# Talking a Nanobody onto a DUF1801 Protein, One Mutation at a Time

Our target is a DUF1801 domain-containing protein from a Chloroflexota bacterium, and our binder is a nanobody.

Target sequence: MTLNQSIFDDWLSDQPPESHQLLRDIRATIIASGHNFTEGIKWGSPCYWLPEISRRTITWIQPHNDYIRLGFFNGTTMPDPQNLLEGTGKKLRHIKVHQLTNPTDSQTLTNYVQASTNLAIADPDSLSG

Starting binder sequence: QVQLVEYGGGSVQAGGYLRLSCVASGSISSVILYGWYRQAPGKERELVASIAKSGFIYYADSVKGRFTISRDNAKNTVYLQMNSLKPEDTAVYYCAAFTLGKEFITYWGQGTQVTVSS

Every structure and every outcome I describe today is computed, not measured at the bench, and residues are simply counted along each chain as shown.

## L33F/Y58R/K102R

The first candidate changes three binder loops at once. In CDR1, L33 packs against the target's N118 and I121. In CDR2, Y58 lies against L50 and I53. In CDR3, K102 only grazes P79 and P81.

Together, L33F/Y58R/K102R is expected to weaken binding, so the starting design remains the best design so far. The model offers no placement we can trust for the new side chains. One possible reason is that Y58R puts a charge where a tyrosine ring had rested on nonpolar residues, but the three mutations can't be separated here.

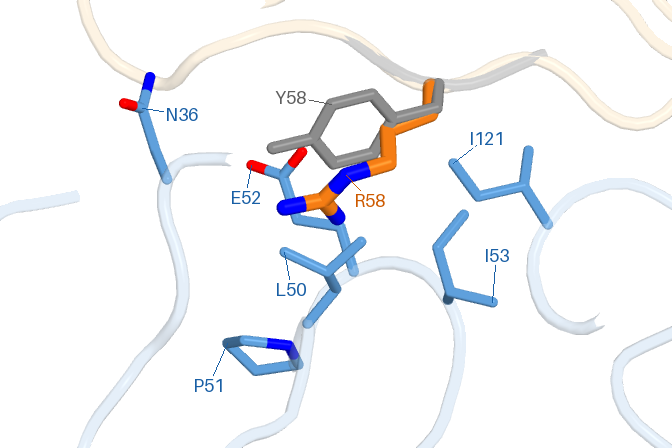
Close-up of Y58R laid onto the earlier design's pose, near target residues L50, E52, I53 and I121, with the old side chain gray, the new one orange and the target blue. In every panel, a dashed line is a polar contact in that particular model; the description keeps to bonds found in a majority of the models.

## F56Y/F98W/K102L

Next, two aromatic swaps and the loss of a charge. The binder's F56, in CDR2, packs on the target's I53. F98, in CDR3, sits against A115 and N118, and K102 is the same light contact as before.

Annotation for F56Y/F98W/K102L: predicted affinity-reducing. None of the three is kept. Again the modelled interface is too uncertain to read. Tryptophan is larger than phenylalanine, so F98W may crowd its surroundings, though nothing isolates it from its two companions.

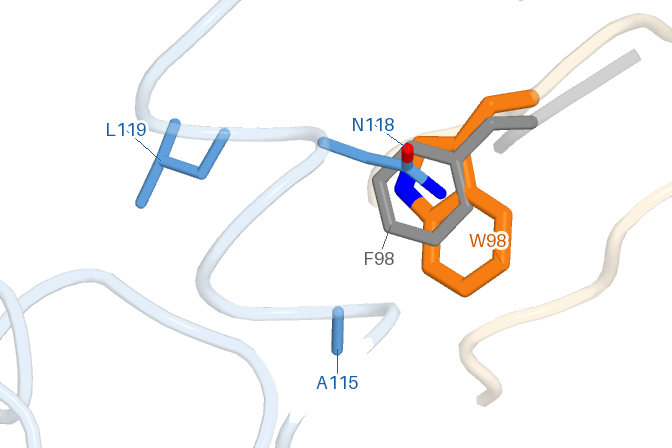
Close-up of F98W beside target residues A115, N118 and L119.

## Y59K/F98Y/T106F

This candidate returns to F98 with a different ring. The binder's Y59, in CDR2, lightly touches the target's E52, while T106, late in CDR3, has no lasting contact with the target.

Y59K/F98Y/T106F, compared with the best design so far, is predicted to reduce affinity for the target, and the best design stands. There is no dependable pose to explain it. F98Y adds a polar hydroxyl to a side chain that had rested on A115, which may cost something, but the blame could equally lie with either partner.

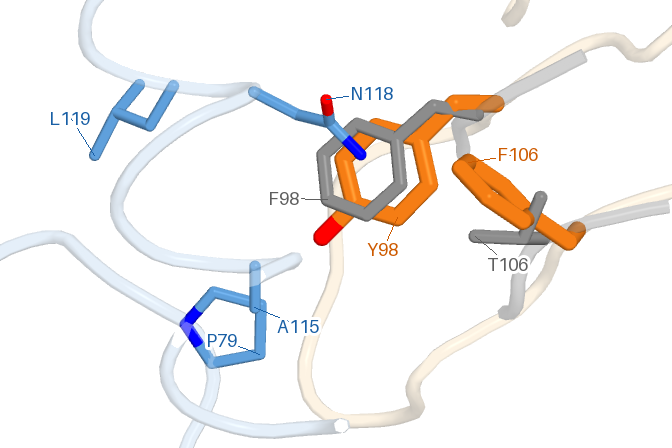
Close-up of F98Y and T106F near target residues P79, A115, N118 and L119.

## S50I

Now a single mutation, so whatever happens belongs to it. S50 is in the binder's CDR2, a small polar residue that just brushes the target's I121.

With S50I in place, the binder is now predicted to bind the target less readily, and S50 stays. You might have expected a greasy side chain to suit an isoleucine neighbor. Perhaps isoleucine is simply too bulky for this spot, but the model gives no reliable contacts to confirm that.

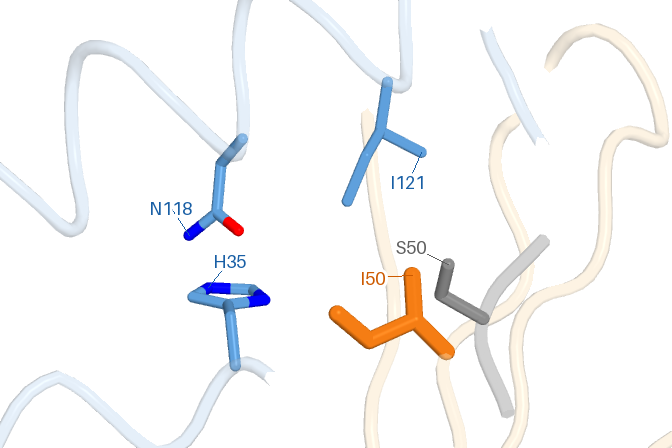
Close-up of S50I near target residues H35, N118 and I121.

## F56G/K102V/F104M

Here the binder's F56, packed on I53, loses its side chain altogether. K102 gives up its charge. And F104, in CDR3, is a major contact: it packs on the target's P79, P81, N111, Y112 and A115.

F56G/K102V/F104M is expected to weaken binding, and none of it carries forward. The new arrangement can't be read with confidence. Glycine has no side chain with which to replace the phenylalanine's contact, a plausible cost, but this candidate alone can't assign the loss.

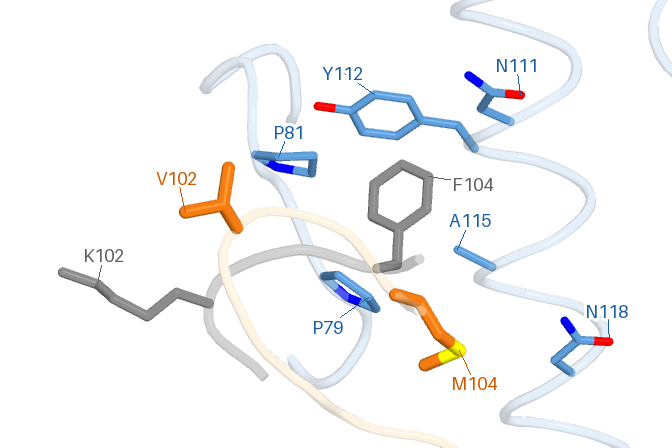
Close-up of F104M and K102V near target residues P79, P81, Y112, A115 and N118.

## F104L

So let's look at F104 by itself. Same binder residue, same broad patch of prolines and helix residues on the target, now with leucine in place of the ring.

Annotation for F104L: predicted affinity-reducing. The phenylalanine is retained. The modelled pose is too unsure to show which contacts go, but leucine is shorter than phenylalanine and may not reach as far across that patch.

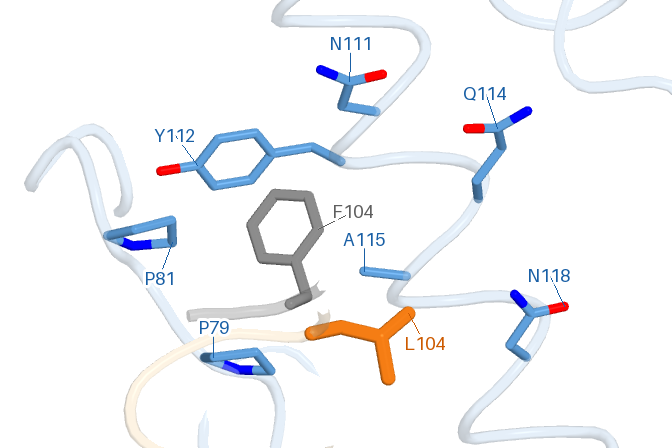
Close-up of F104L laid onto the earlier design's pose, near target residues P79, P81, N111, Y112 and A115.

## F56L

Back to CDR2, with F56 and its contact on the target's I53. Leucine is also nonpolar, but smaller and without a ring.

F56L, compared with the best design so far, is predicted to preserve affinity for the target. The best design stays unchanged. In the model, L56 leaves I53 and packs on P124 instead, while the binder's K64 no longer packs on E52. One nonpolar contact seems to stand in for another.

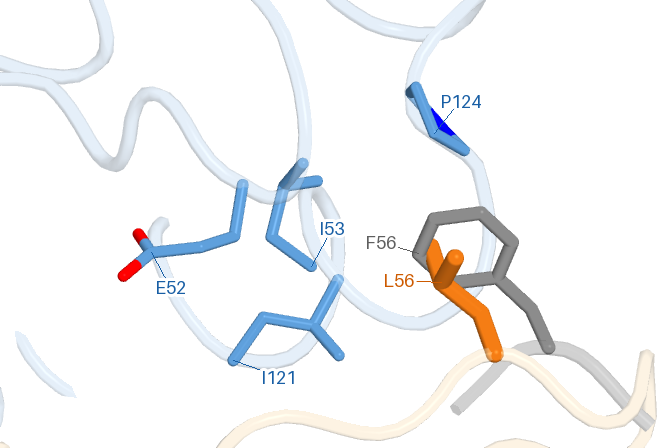
Close-up of F56L near target residues E52, I53, I121 and P124.

## I32W/Y59F/G101D

Three loops again. The binder's I32, in CDR1, packs on the target's A122. Y59 touches E52 lightly, and G101, in CDR3, does the same with P79.

Carrying I32W/Y59F/G101D, the binder is now predicted to bind the target less readily, and the best design holds its place. The pose is not settled enough to interpret. I32W brings a much larger side chain up to a small alanine, which may be hard to fit, but its partners could matter just as much.

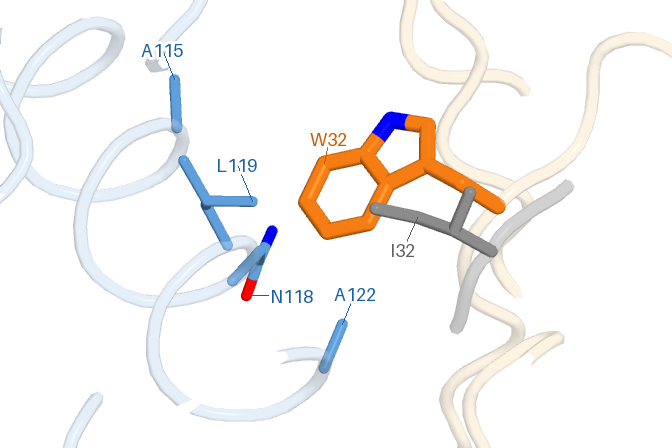
Close-up of I32W near target residues A115, N118, L119 and A122.

## F104W

At F104 once more, this time with a larger aromatic. The phenylalanine still covers P79, P81, N111, Y112 and A115 on the target.

F104W is expected to leave binding as is, and it isn't adopted. W104 packs on exactly the same five target residues. The likely reading is that a second flat, nonpolar ring does the first one's job.

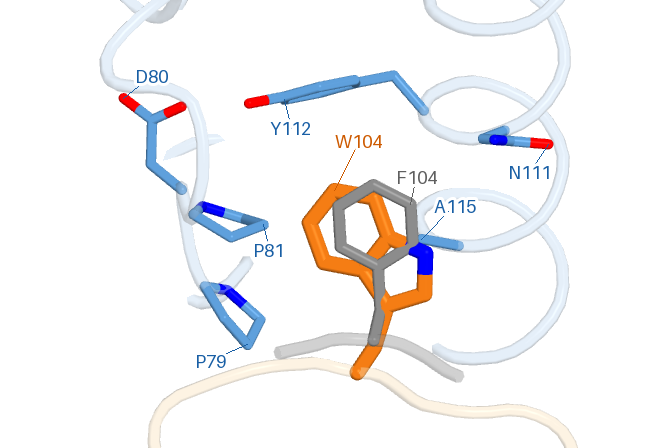
Close-up of F104W near target residues P79, P81, N111, Y112 and A115.

## S50P

We return to S50, the small CDR2 residue brushing the target's I121, and replace it with proline.

Annotation for S50P: predicted affinity-enhancing. It becomes the best design so far, and P50 is carried forward. P50 now packs properly on I121, and the binder's Y58 joins it there, although K64 stops packing on E52. Proline is nonpolar but more compact than isoleucine, which may be why it suits this position better.

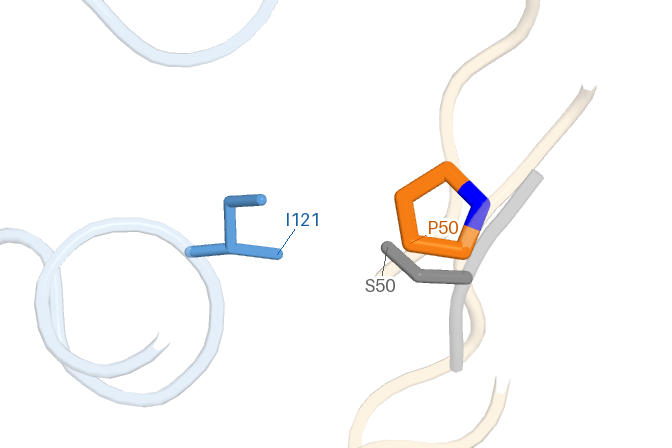
Close-up of S50P beside target residue I121.

## F104M on its own

With P50 in place, the binder's F104 still spans P79, P81, N111, Y112 and A115. Here is methionine again, now without companions.

F104M, compared with the best design so far, is predicted to preserve affinity for the target, so F104 stays. M104 keeps every one of those contacts except N111. Methionine is longer than leucine, and that reach may be what lets it stand in for the ring.

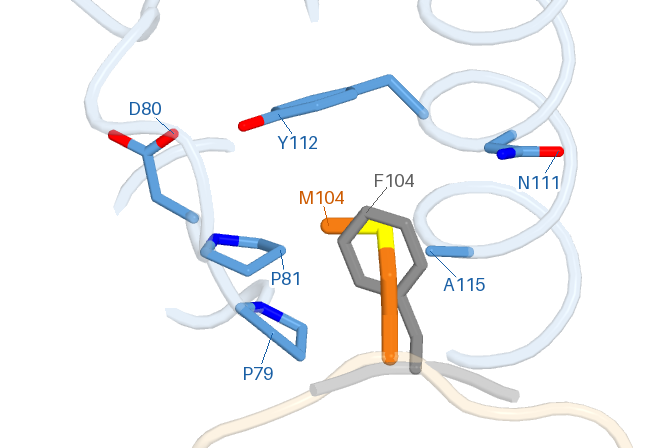
Close-up of F104M near target residues P79, P81, N111, Y112 and A115.

## V31T/P50S/T99S

This candidate puts serine back at position 50, removing the proline that packs on I121. It also changes V31 in CDR1 and T99 in CDR3, neither of which has a steady contact with the target.

With V31T/P50S/T99S, the binder is now predicted to bind the target far less readily, and P50 remains. No believable pose comes with it. Losing proline's nonpolar surface probably hurts, but the other two mutations may add to the damage.

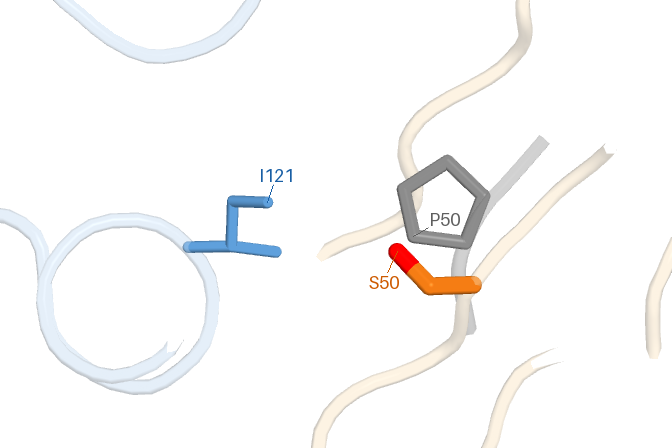
Close-up of P50S beside target residue I121.

## S30N

S30 is in the binder's CDR1, away from any steady contact with the target. Asparagine is larger and still polar.

S30N is expected to leave binding as is, and the best design doesn't change. N30 finds no steady target contact either, which fits a position that appears to sit outside the interface.

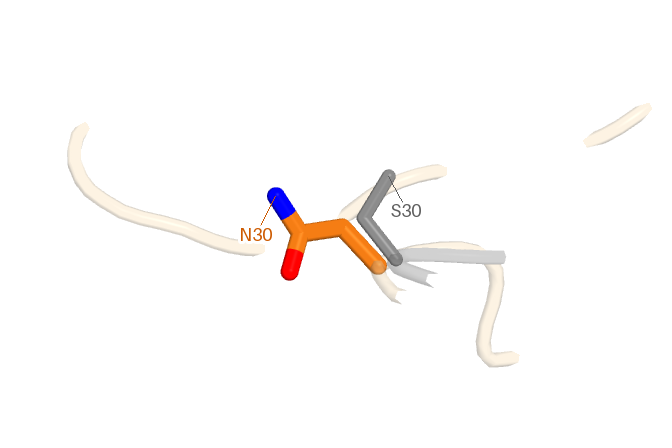
Close-up of S30N, with no target residue near enough to be drawn.

## F56N

Position 56 again. Since P50 came in, the binder's F56 packs on both I53 and I121. Asparagine would replace that ring with a small polar amide.

Annotation for F56N: predicted strongly affinity-enhancing. It is the new best design so far, and N56 is kept. Its side chain hydrogen-bonds to the backbone of I121 and still packs on that residue. Around it, A52 packs on I121, S54 hydrogen-bonds to the backbone of A122, and Y58 hydrogen-bonds to H35. The binder's D61 also no longer crowds the like-charged E52. The amide's ability to hydrogen-bond, which phenylalanine's side chain lacks, is the likely gain.

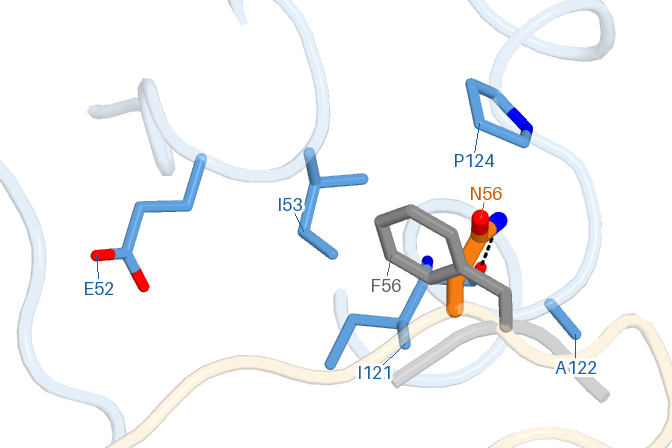
Close-up of F56N near target residues E52, I53, I121, A122 and P124.

## L33I/I57T/T106W

Three mutations on top of N56. The binder's L33 packs on N118 and I121, I57 in CDR2 skims I53, and T106 has no steady contact.

L33I/I57T/T106W, compared with the best design so far, is predicted to enhance affinity for the target, and all three are carried forward. I33 keeps its predecessor's contacts, T57 lightly touches E52 and I53, and W106 forms a hydrogen bond to Q114. Elsewhere, I32 moves from A122 to N118, S54 loses its hydrogen bond and Y58 no longer packs on I53. The W106 bond may help, but no candidate tests it alone.

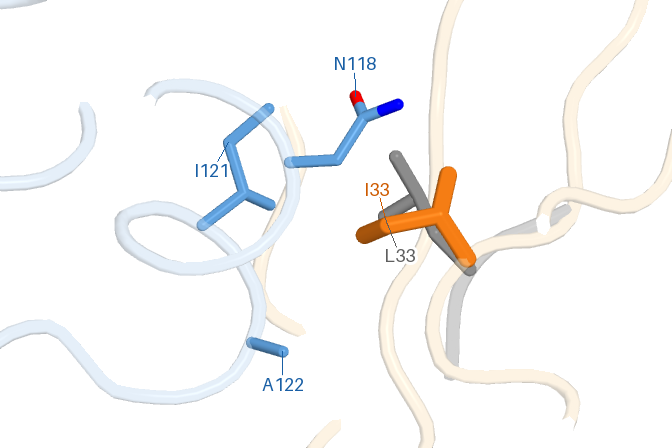
Close-up of L33I near target residues N118, I121 and A122.

## E103M

E103, in the binder's CDR3, only skirts the target's P81. Methionine removes its negative charge.

The binder with E103M is now predicted to bind the target as before, and E103 stays. M103 touches P81 just as lightly, so the charge seems to matter little here.

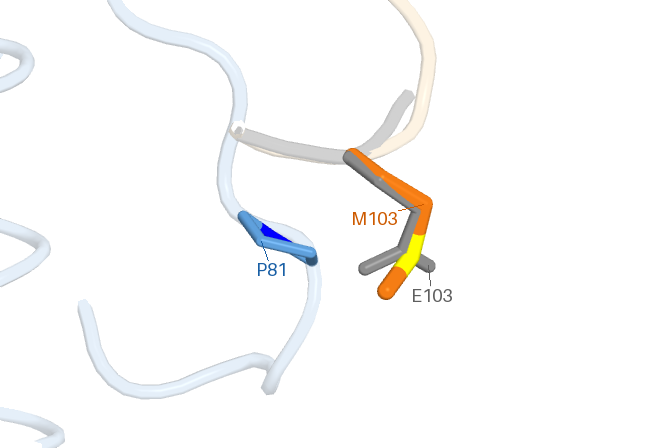
Close-up of E103M beside target residue P81.

## Y58S

Last, the binder's Y58, which by now is busy. It hydrogen-bonds to H35 and to the backbone of N36, and packs on N36, L50 and E52.

Y58S is expected to weaken binding severely, and Y58 is retained. The model gives no firm pose for S58, but serine is far smaller and has no ring, so it probably can't hold all those contacts together.

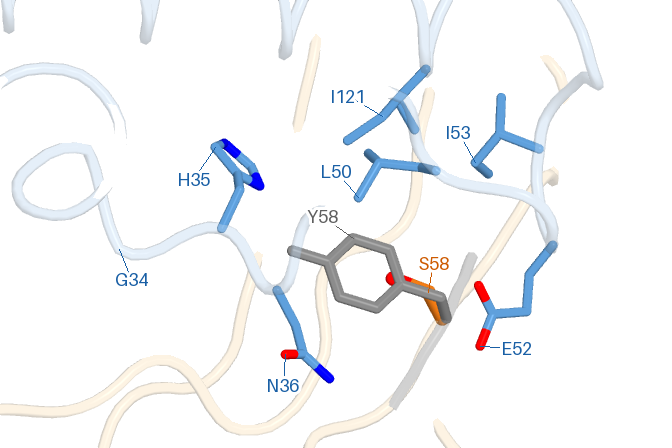
Close-up of Y58S laid onto the earlier design's pose, near target residues H35, N36, L50 and E52.

## The design we end with

The overall best is the binder carrying L33I, S50P, F56N, I57T and T106W, predicted to bind far better than the starting design.

Final binder sequence: QVQLVEYGGGSVQAGGYLRLSCVASGSISSVIIYGWYRQAPGKERELVAPIAKSGNTYYADSVKGRFTISRDNAKNTVYLQMNSLKPEDTAVYYCAAFTLGKEFIWYWGQGTQVTVSS

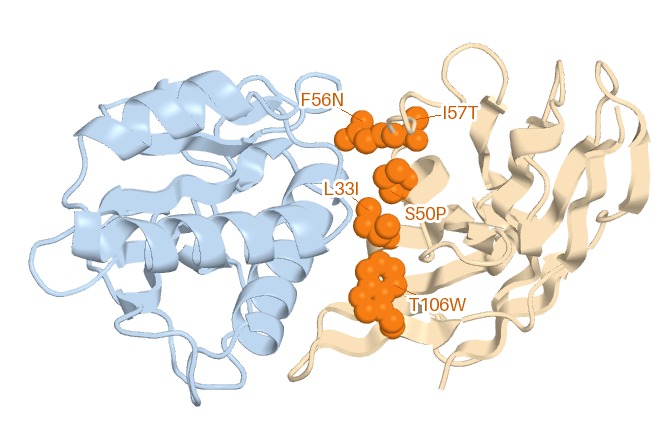
The whole final complex, with the target pale blue, the binder pale orange, and the side chains that differ from the start shown as orange spheres.

## What this target wants from a binder

The predictions favor a binder that treats this surface as two kinds of ground. Around the target's A115, N118 and I121, they favor nonpolar side chains of modest size. Isoleucine fits at binder positions 32 and 33, and compact proline does better at 50 than serine or bulky isoleucine. Phenylalanine stays at 98, where tyrosine and tryptophan appear only in losing combinations.

At 104, facing P79, P81 and Y112, the position wants a long or aromatic nonpolar side chain: phenylalanine, tryptophan and methionine are predicted to serve about equally, while leucine falls short.

The other ground is polar. Asparagine at 56 is favored for its hydrogen bond to the backbone of I121, where leucine merely matches phenylalanine. Tyrosine at 58 looks close to essential beside H35 and N36; serine there is predicted to be very costly, and arginine appears only in a losing group. K64 supplies a salt bridge to E52, though no candidate tests it. Tryptophan at 106 is promising through Q114, with its own share unproven.

What to avoid, then, is bulk at 50, a short side chain at 104, and the loss of tyrosine at 58. Positions 30 and 103 seem forgiving to the changes seen here, so the predictions suggest looking elsewhere for gains.